# Nanobody variants against CDP-diacylglycerol--glycerol-3-phosphate 3-phosphatidyltransferase

The target is CDP-diacylglycerol--glycerol-3-phosphate 3-phosphatidyltransferase from Pseudomonadota.

Target sequence: MGDPKSMSDDQFLAAFLDSSMPPAGFDHLGHMRAAWLLLQRRPFEDAVAETCNAIARLATRLGVPEKYNRTLSEALVRLMAHGGASNRALSWPDFLAANADLVGDARRVLVRHYSDETLYSEAARECFTAPDRQPLPL

Starting nanobody (numbered sequentially, not by an antibody scheme): QLQLVESGGGLVQAGGSMRLSCAASGSVSNKLMGWHRQAPGKQRELVAAIVGDFTVYDDSVKGRFTISRDNTKNTVYLQMNSLKVEDTAVYYCARGGGALIRHNDYWGQGTQVTVSS

Co-folded model of the target and the binder:
Amino acid sequence: MGDPKSMSDDQFLAAFLDSSMPPAGFDHLGHMRAAWLLLQRRPFEDAVAETCNAIARLATRLGVPEKYNRTLSEALVRLMAHGGASNRALSWPDFLAANADLVGDARRVLVRHYSDETLYSEAARECFTAPDRQPLPL
Amino acid sequence: QLQLVESGGGLVQAGGSMRLSCAASGSVSNKLMGWHRQAPGKQRELVAAIVGDFTVYDDSVKGRFTISRDNTKNTVYLQMNSLKVEDTAVYYCARGGGALIRHNDYWGQGTQVTVSS
């Protein structure tokens, strides 16, 4: 298995989409990088669906399907798009620097939009659920 | 269960420097590690985070604070320079559980930093 940090963007995205990503790439930054690449390369709603579906497949392949939550994953992608992930002029390092809260404290960002009761409900885990607090920006 | 223990806090004069340490009971390599702070009467806020070779900082501390890690000691550091009175807070070390939004975060108990004028 290759080291996810040393993968090119094309190698990283291919491994993410075909579920061959090693466990080291199935983490917060890896999910953000995959979402960023897809938001750069696909129409918005396709990028949302492809990212979420790929995370679900990877979680299953890695033996942790219970860690997948559709609403959490989709909300993250939508928040990243709001933060400039679709802007092709913004490099990956510059995107991260501009979105430090998503990188280092995404739960605090999410609680502005969702109560714990809604976000961690069985319905929210299985299907995208609208926020019970503030609307998502996209 | 992962445990995080902060140390290095205390009293320091404005303009001074201080280094915080966060000793983890498990590996910090390639994990999302972060420092957060909570001033009296305020919401907890992110100060800095590190994952892999990437570091991010809150705008209020850019250029003054540096997050780093020592993988051999399973320890994360926060070097704080040019300290200001408004940096006074309880500082918490945190680790994400891998996938950001599906894992419980791990938090230390905090260390007090007090910056006097």

All structures and binding effects here are model predictions, and experiments could show otherwise.

## Gly98Tyr

Gly98, in the binder's CDR3, makes only glancing contact with target Asp27 and His28. In silico, Gly98Tyr should sharply lower affinity for the target. The candidate has no reliable bound pose, so its contacts cannot be read, although the ring may be too bulky for this spot. The starting sequence remains the working design.

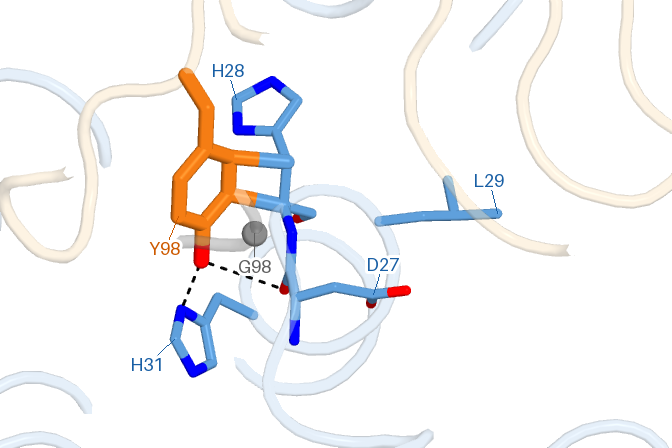
Gly98Tyr near target Asp27, His28 and His31, with the old binder laid onto the new pose (old side chain gray, new orange, target residues blue). In every panel, a dashed line is a polar contact in that particular model; the discussion ignores those that don't recur across predictions.

## Gly98Asn/Ala99Val

Two CDR3 neighbors change together: Gly98, which grazes target Asp27 and His28, and Ala99, which grazes those residues plus Phe26 and His31. Swap in Gly98Asn/Ala99Val and the nanobody is predicted to end up a stronger binder. Asn98 rests against target Asp27 and hydrogen-bonds to His31, while Val99 meets target Ala106. Binder Ile101 shifts from target Leu72 to Phe26. A small amide plausibly suits this polar patch, but the candidate does not separate the edits. Both enter the working design.

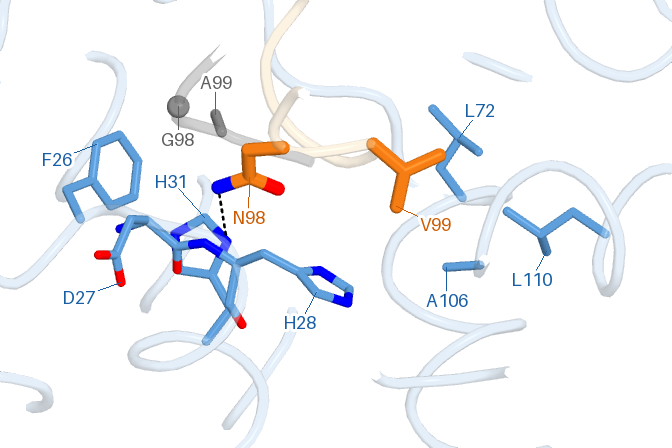
Gly98Asn/Ala99Val near target Asp27, His31 and Ala106, with the old binder laid onto the new pose.

## Leu32Asn/Val56Phe

CDR1 Leu32 lightly touches target His28, Val103 and Gly104, and CDR2 Val56 sits against target Leu96, Ala100 and Val103. The predicted affinity of Leu32Asn/Val56Phe marks a steep decline from the working design. No dependable pose emerges. Crowding at binder position 56 or added polarity at 32 could be responsible, and neither edit is kept.

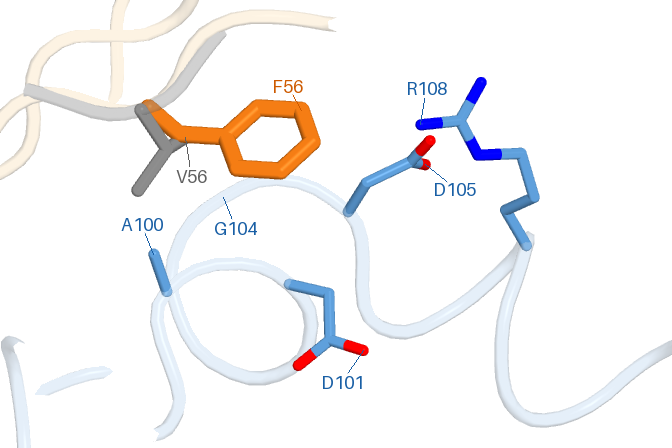
Val56Phe near target Ala100, Gly104 and Asp105, with the old binder laid onto the new pose.

## Val51Phe

Val51 in CDR2 makes a hydrophobic contact with target Leu29. When Val51Phe is introduced into the working design, modelled binding is greatly weakened. The binder can no longer be placed with confidence. Since both side chains are nonpolar, size or shape is the likelier problem, and valine stays.

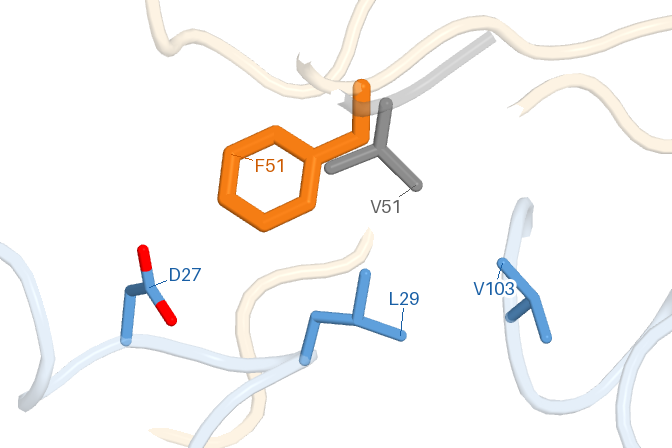
Val51Phe with target Asp27, Leu29 and Val103.

## Val56Leu/Arg102Gly

Binder Val56 lies against target Leu96, Ala100 and Val103, whereas CDR3 Arg102 only brushes target Lys67. Against the working design, Val56Leu/Arg102Gly likely loses on predicted binding by a wide margin. The pose is too uncertain to show why. Leucine reaches farther than valine and may fit the helical surface poorly, though the glycine could also contribute. The pair is set aside.

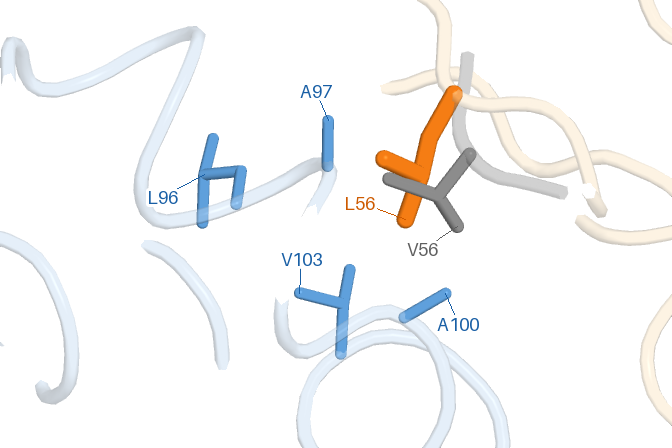
Val56Leu with target Leu96, Ala100 and Val103.

## Leu100Phe

CDR3 Leu100 nestles among target His31, Ile55, Ser73 and Leu76. In this model, Leu100Phe appears to leave the binder much better at binding the target. The ring keeps contact with target His31, Ile55 and Leu76 and adds His28 and Met32, while its backbone hydrogen-bonds to Ser73. Binder Val99 gains a backbone hydrogen bond to target His28 and contact with Leu76. Framework Leu46 reaches target Asp105, although binder Asp53 loses a salt bridge to target Lys5. The larger, flat side chain probably fills this pocket between helices more completely. Phe100 is carried forward.

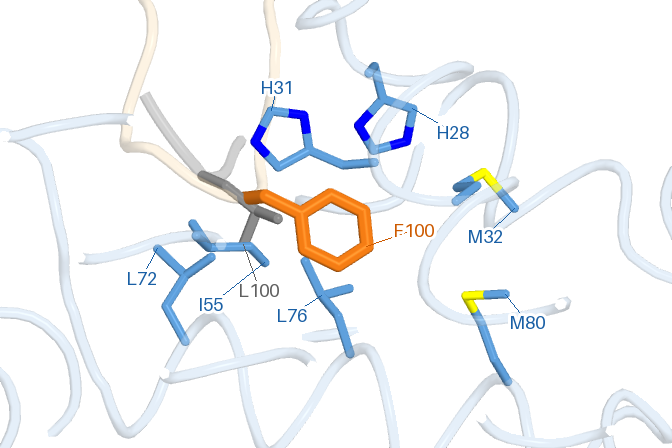
Leu100Phe among target His28, His31, Met32, Ile55 and Leu76.

## Phe100Tyr

This edit adds a hydroxyl to binder Phe100, whose ring contacts target His28, His31, Met32, Ile55 and Leu76. In silico, Phe100Tyr should lower affinity. Tyrosine occupies the same pocket but loses target Met32 and the backbone hydrogen bond to Ser73. Binder Val99 also gives up its bond to target His28 and its contact with Ala106. The largely nonpolar pocket may accommodate the hydroxyl only by shifting the loop. Phe100 is retained.

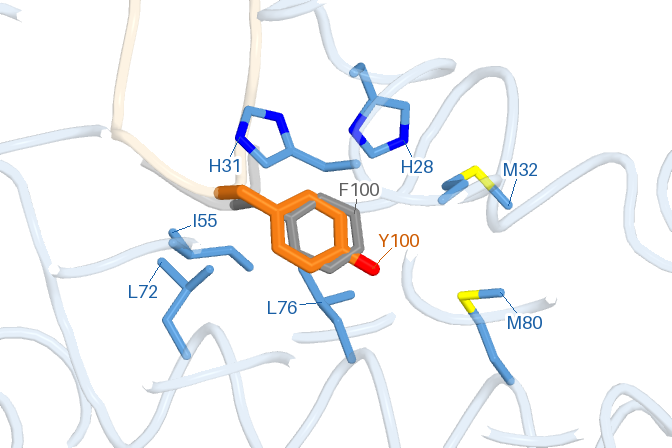
Phe100Tyr among target His28, His31, Met32, Ile55 and Leu76.

## Phe54Leu/Val56Ser

In CDR2, Phe54 covers target Leu29, Trp92, Pro93 and Leu96, and Val56 continues across target Leu96, Ala100 and Val103. Swap in Phe54Leu/Val56Ser and the expected result is a far weaker binder. No trustworthy complex is obtained. Both edits reduce the nonpolar surface facing a hydrophobic patch, which is a plausible cause, but their shares are unknown. The working design is unchanged.

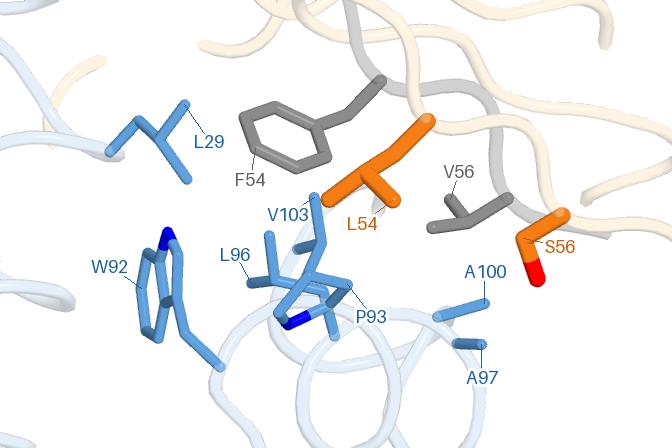
Phe54Leu/Val56Ser with target Leu29, Trp92, Leu96, Ala100 and Val103.

## Val99Ala

Binder Val99 touches target His28, Leu76 and Ala106, and its backbone hydrogen-bonds to His28. The computed affinity of Val99Ala, which restores the starting residue, is an improvement over the working design. Alanine keeps the hydrogen bond and sheds the packing, while binder Arg102 gains a backbone-to-backbone hydrogen bond with target Lys67. A small residue may let the loop settle better around Phe100, which now also reaches target Met80. The result hints that Asn98 drove the earlier paired gain, although binder position 100 has changed in between. Ala99 is adopted.

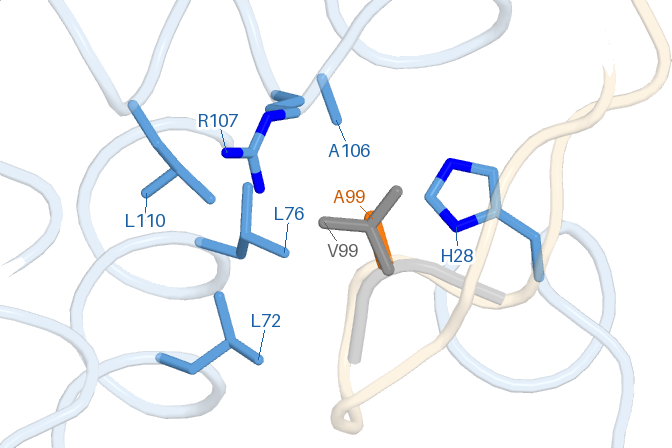
Val99Ala with target His28, Leu76 and Ala106.

## Phe100Leu

With Ala99 beside it, binder Phe100 contacts target His28, His31, Met32, Ile55, Leu76 and Met80. When Phe100Leu is introduced into the working design, predicted binding is severely weakened. Leucine preserves the backbone hydrogen bond to target Ser73 but loses His28, Met32 and Met80. This suggests that the advantage of phenylalanine comes mainly from filling the pocket. The edit is not kept.

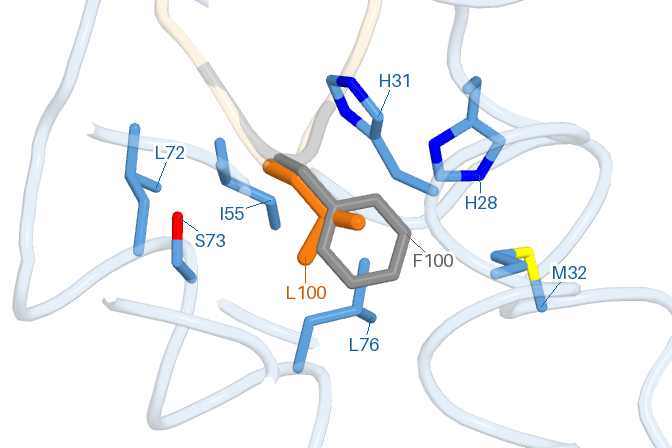
Phe100Leu among target His28, Met32, Ile55, Ser73 and Leu76.

## Val56Leu/Ala99Leu

Binder Val56 contacts target Leu96, Ala100 and Val103, while Ala99 holds target His28 through its backbone. Against the working design, Val56Leu/Ala99Leu likely loses heavily on computed binding. Both leucines keep those partners, and Leu99 adds target Leu72, Leu76, Ala106 and Leu110. However, binder Phe54 loses target Trp92, and Asn98 no longer packs against target His31. The extra bulk may displace neighboring residues, at a cost the new contacts do not repay. Neither edit is carried forward.

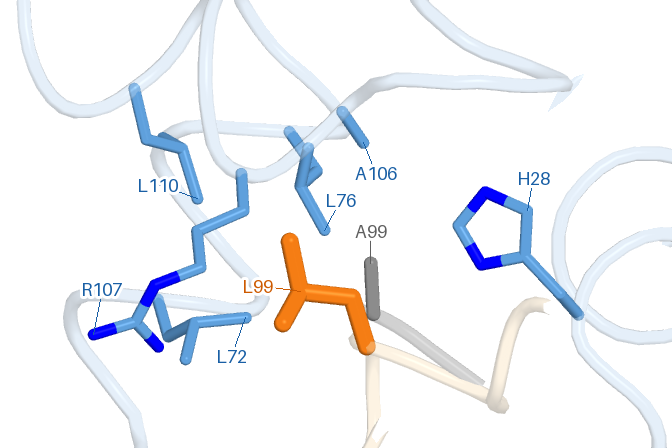
Ala99Leu with target His28, Leu72, Leu76, Ala106 and Leu110.

## Phe100Asn

A small amide replaces the binder's Phe100 ring, which lies among target His28, His31, Met32, Ile55, Leu76 and Met80. In this model, Phe100Asn appears to leave the binder far worse at binding. Asparagine loses all of these contacts and instead hydrogen-bonds to the backbone of target Lys67. Binder Asn98 also loses its packing against target Asp27 and His28. A short polar group probably cannot satisfy the hydrophobic pocket, and Phe100 stays.

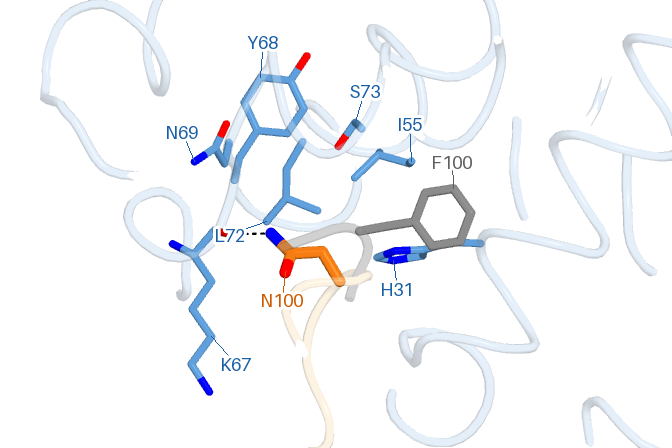
Phe100Asn with target His31, Ile55, Lys67 and Ser73.

## Phe54Met/Gly97His

Binder Phe54 rests on target Leu29, Trp92, Pro93 and Leu96, and CDR3 Gly97 just reaches target His28. In silico, Phe54Met/Gly97His should reduce affinity. Met54 keeps target Leu29 and Leu96 but loses Trp92 and Pro93, while His97 only skims target His28 and Arg107. Aromatic rings pack well against tryptophan and proline, so the missing ring is a reasonable explanation, though an effect of His97 cannot be excluded. Both edits are dropped.

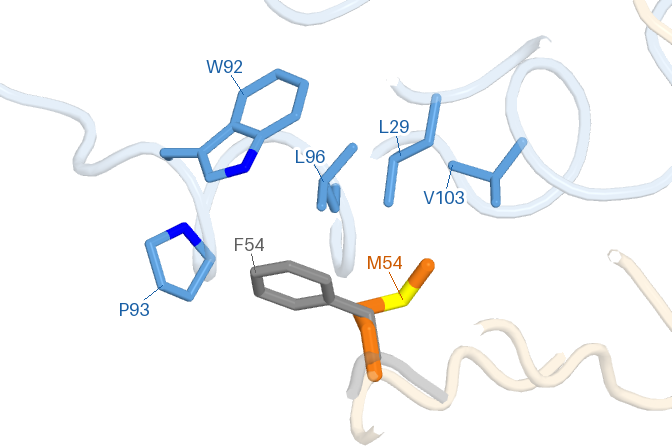
Phe54Met with target Leu29, Trp92, Pro93 and Leu96.

## Leu32Pro

In the working design, CDR1 Leu32 leans on target His28. Swap in Leu32Pro and the nanobody ends up a weaker binder in the prediction. Proline scarcely reaches that histidine, although binder Val51 gains contact with target Val103. The shorter side chain, or proline's constraint on the backbone, may account for the loss. Leu32 is retained.

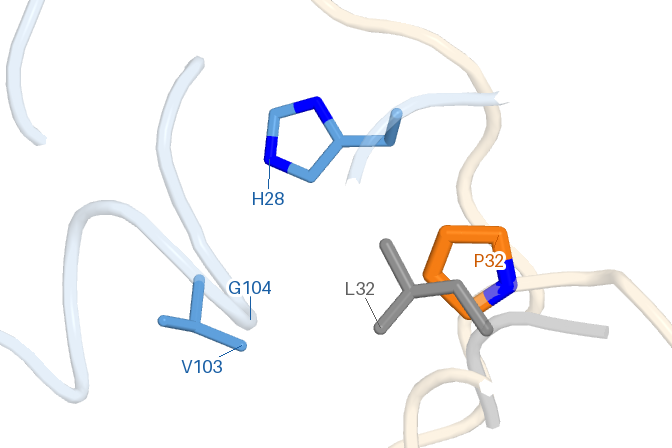
Leu32Pro with target His28, Val103 and Gly104.

## Val56Ile/Phe100Leu

Binder Val56 sits on target Leu96, Ala100 and Val103, and binder Phe100 fills the pocket that includes target Met32, Ile55 and Met80. The modelled affinity of Val56Ile/Phe100Leu shows a large decline from the working design. The candidate lacks a convincing pose. Phe100Leu alone already carries a large predicted penalty, so little can be inferred about isoleucine. Neither edit is adopted.

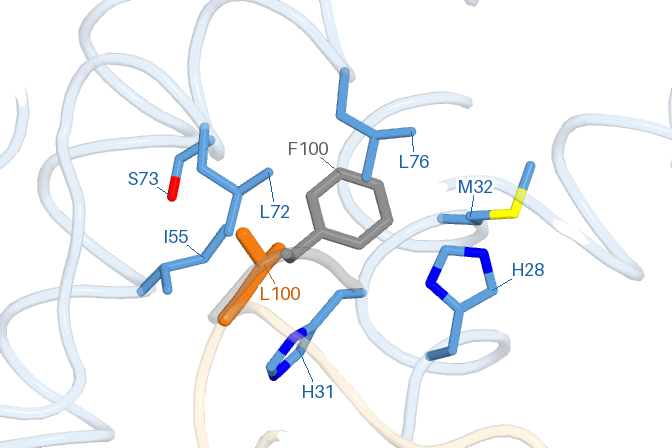
Phe100Leu among target His28, His31, Met32, Ile55 and Leu76.

## Val56Leu/Asn98Pro

Binder Asn98 hydrogen-bonds to target His31 and the Phe26 backbone while lying against Asp27, His28 and His31. Binder Val56 touches target Leu96, Ala100 and Val103. Against the working design, Val56Leu/Asn98Pro is expected to lose badly on binding. Proline keeps the packing but makes neither hydrogen bond. Binder Leu56, Phe54 and Leu46 lose target Leu96, Trp92 and Ala100, respectively. Either the polar or the hydrophobic losses could explain the result, and the pair is discarded.

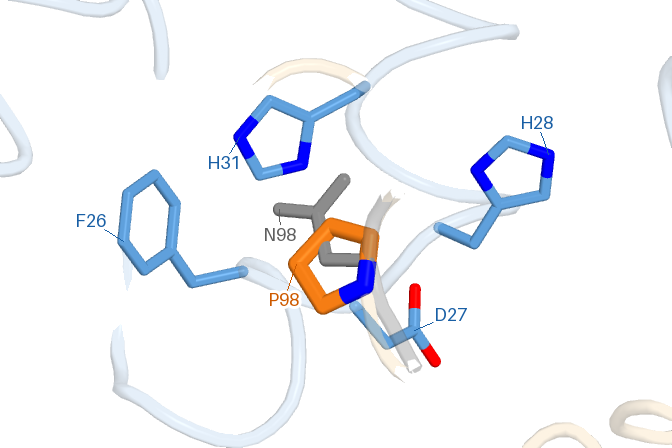
Asn98Pro with target Phe26, Asp27, His28 and His31.

## Asn98Leu

Here binder Asn98, with its hydrogen bonds to target Phe26 and His31, changes alone. When Asn98Leu is introduced into the working design, computed binding is much weakened. The model settles on no reliable pose. Leucine resembles asparagine in shape but its side chain cannot hydrogen-bond, which suggests that the amide matters here. Asn98 stays.

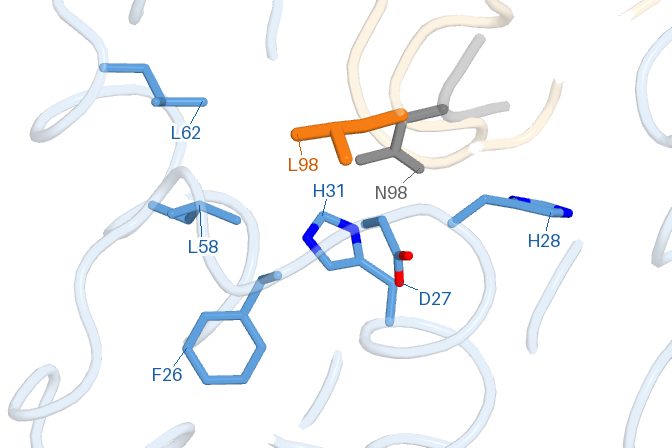
Asn98Leu with target Phe26, Asp27, His28 and His31.

## Asp58Arg/Arg102Gly

CDR2 Asp58 has marginal contact with target Ala100. CDR3 Arg102 lies against target Lys67, with a hydrogen bond between their backbones. In this model, Asp58Arg/Arg102Gly appears to leave the binder better at binding the target. Arg58 has no consistent partner, and Gly102 only grazes target Leu72 and Arg107. Binder Asn104 gains a hydrogen bond to target Arg107, while binder Asn98 and Ile101 lose packing against target His31 and Lys67, respectively.

These contacts do not clearly explain the gain. Glycine may relax the loop or remove an unfavorable charge near target Lys67 and Arg107, but neither edit is tested alone. Its tolerance here does hint that Val56Leu was the liability in Val56Leu/Arg102Gly. Arg58 and Gly102 are both kept.

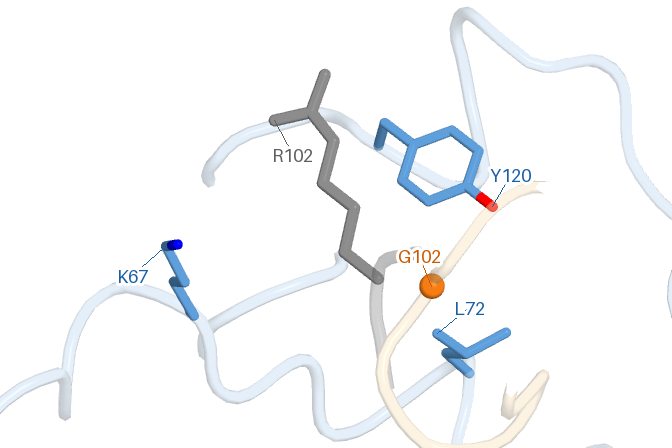
Arg102Gly with target Lys67, Leu72 and Tyr120.

## Asp58Arg/Gly98Asn/Leu100Phe/Arg102Gly

The best design overall carries these four edits. It is predicted to bind far better than the starting nanobody, and its interface is modelled with confidence.

Final sequence: QLQLVESGGGLVQAGGSMRLSCAASGSVSNKLMGWHRQAPGKQRELVAAIVGDFTVYRDSVKGRFTISRDNTKNTVYLQMNSLKVEDTAVYYCARGGNAFIGHNDYWGQGTQVTVSS

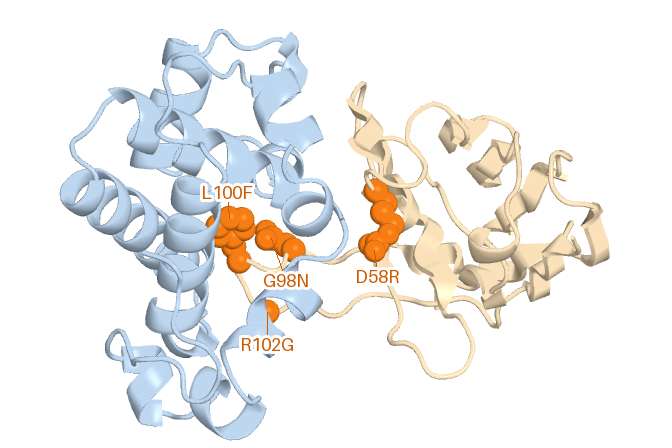
The final complex, with the target pale blue, the binder pale orange and the side chains that differ from the start as orange spheres.

Against this target, the predictions favor a CDR3 that pairs an aromatic anchor with hydrogen bonds. Binder position 100 prefers phenylalanine in the pocket formed by target His28, His31, Met32, Ile55 and Leu76. Tyrosine fares worse there, and leucine and asparagine far worse. Position 98 prefers asparagine, bonded to target His31 and the Phe26 backbone, over leucine or tyrosine. Between them, a small Ala99 is enough to present a backbone hydrogen bond to target His28.

In CDR2, the predictions favor Val51 against target Leu29, with aromatic Phe54 and compact Val56 on the hydrophobic surface from target Trp92 to Val103. The evidence for binder positions 54 and 56 comes only from paired edits. In CDR1, leucine is preferred to proline at position 32, beside target His28. Arg58 and Gly102 are favored as a pair, despite little direct contact.

The changes to avoid, on these predictions, are added bulk at binder positions 51 and 99 and probably 56, polar or smaller side chains at 100, and loss of the amide at 98.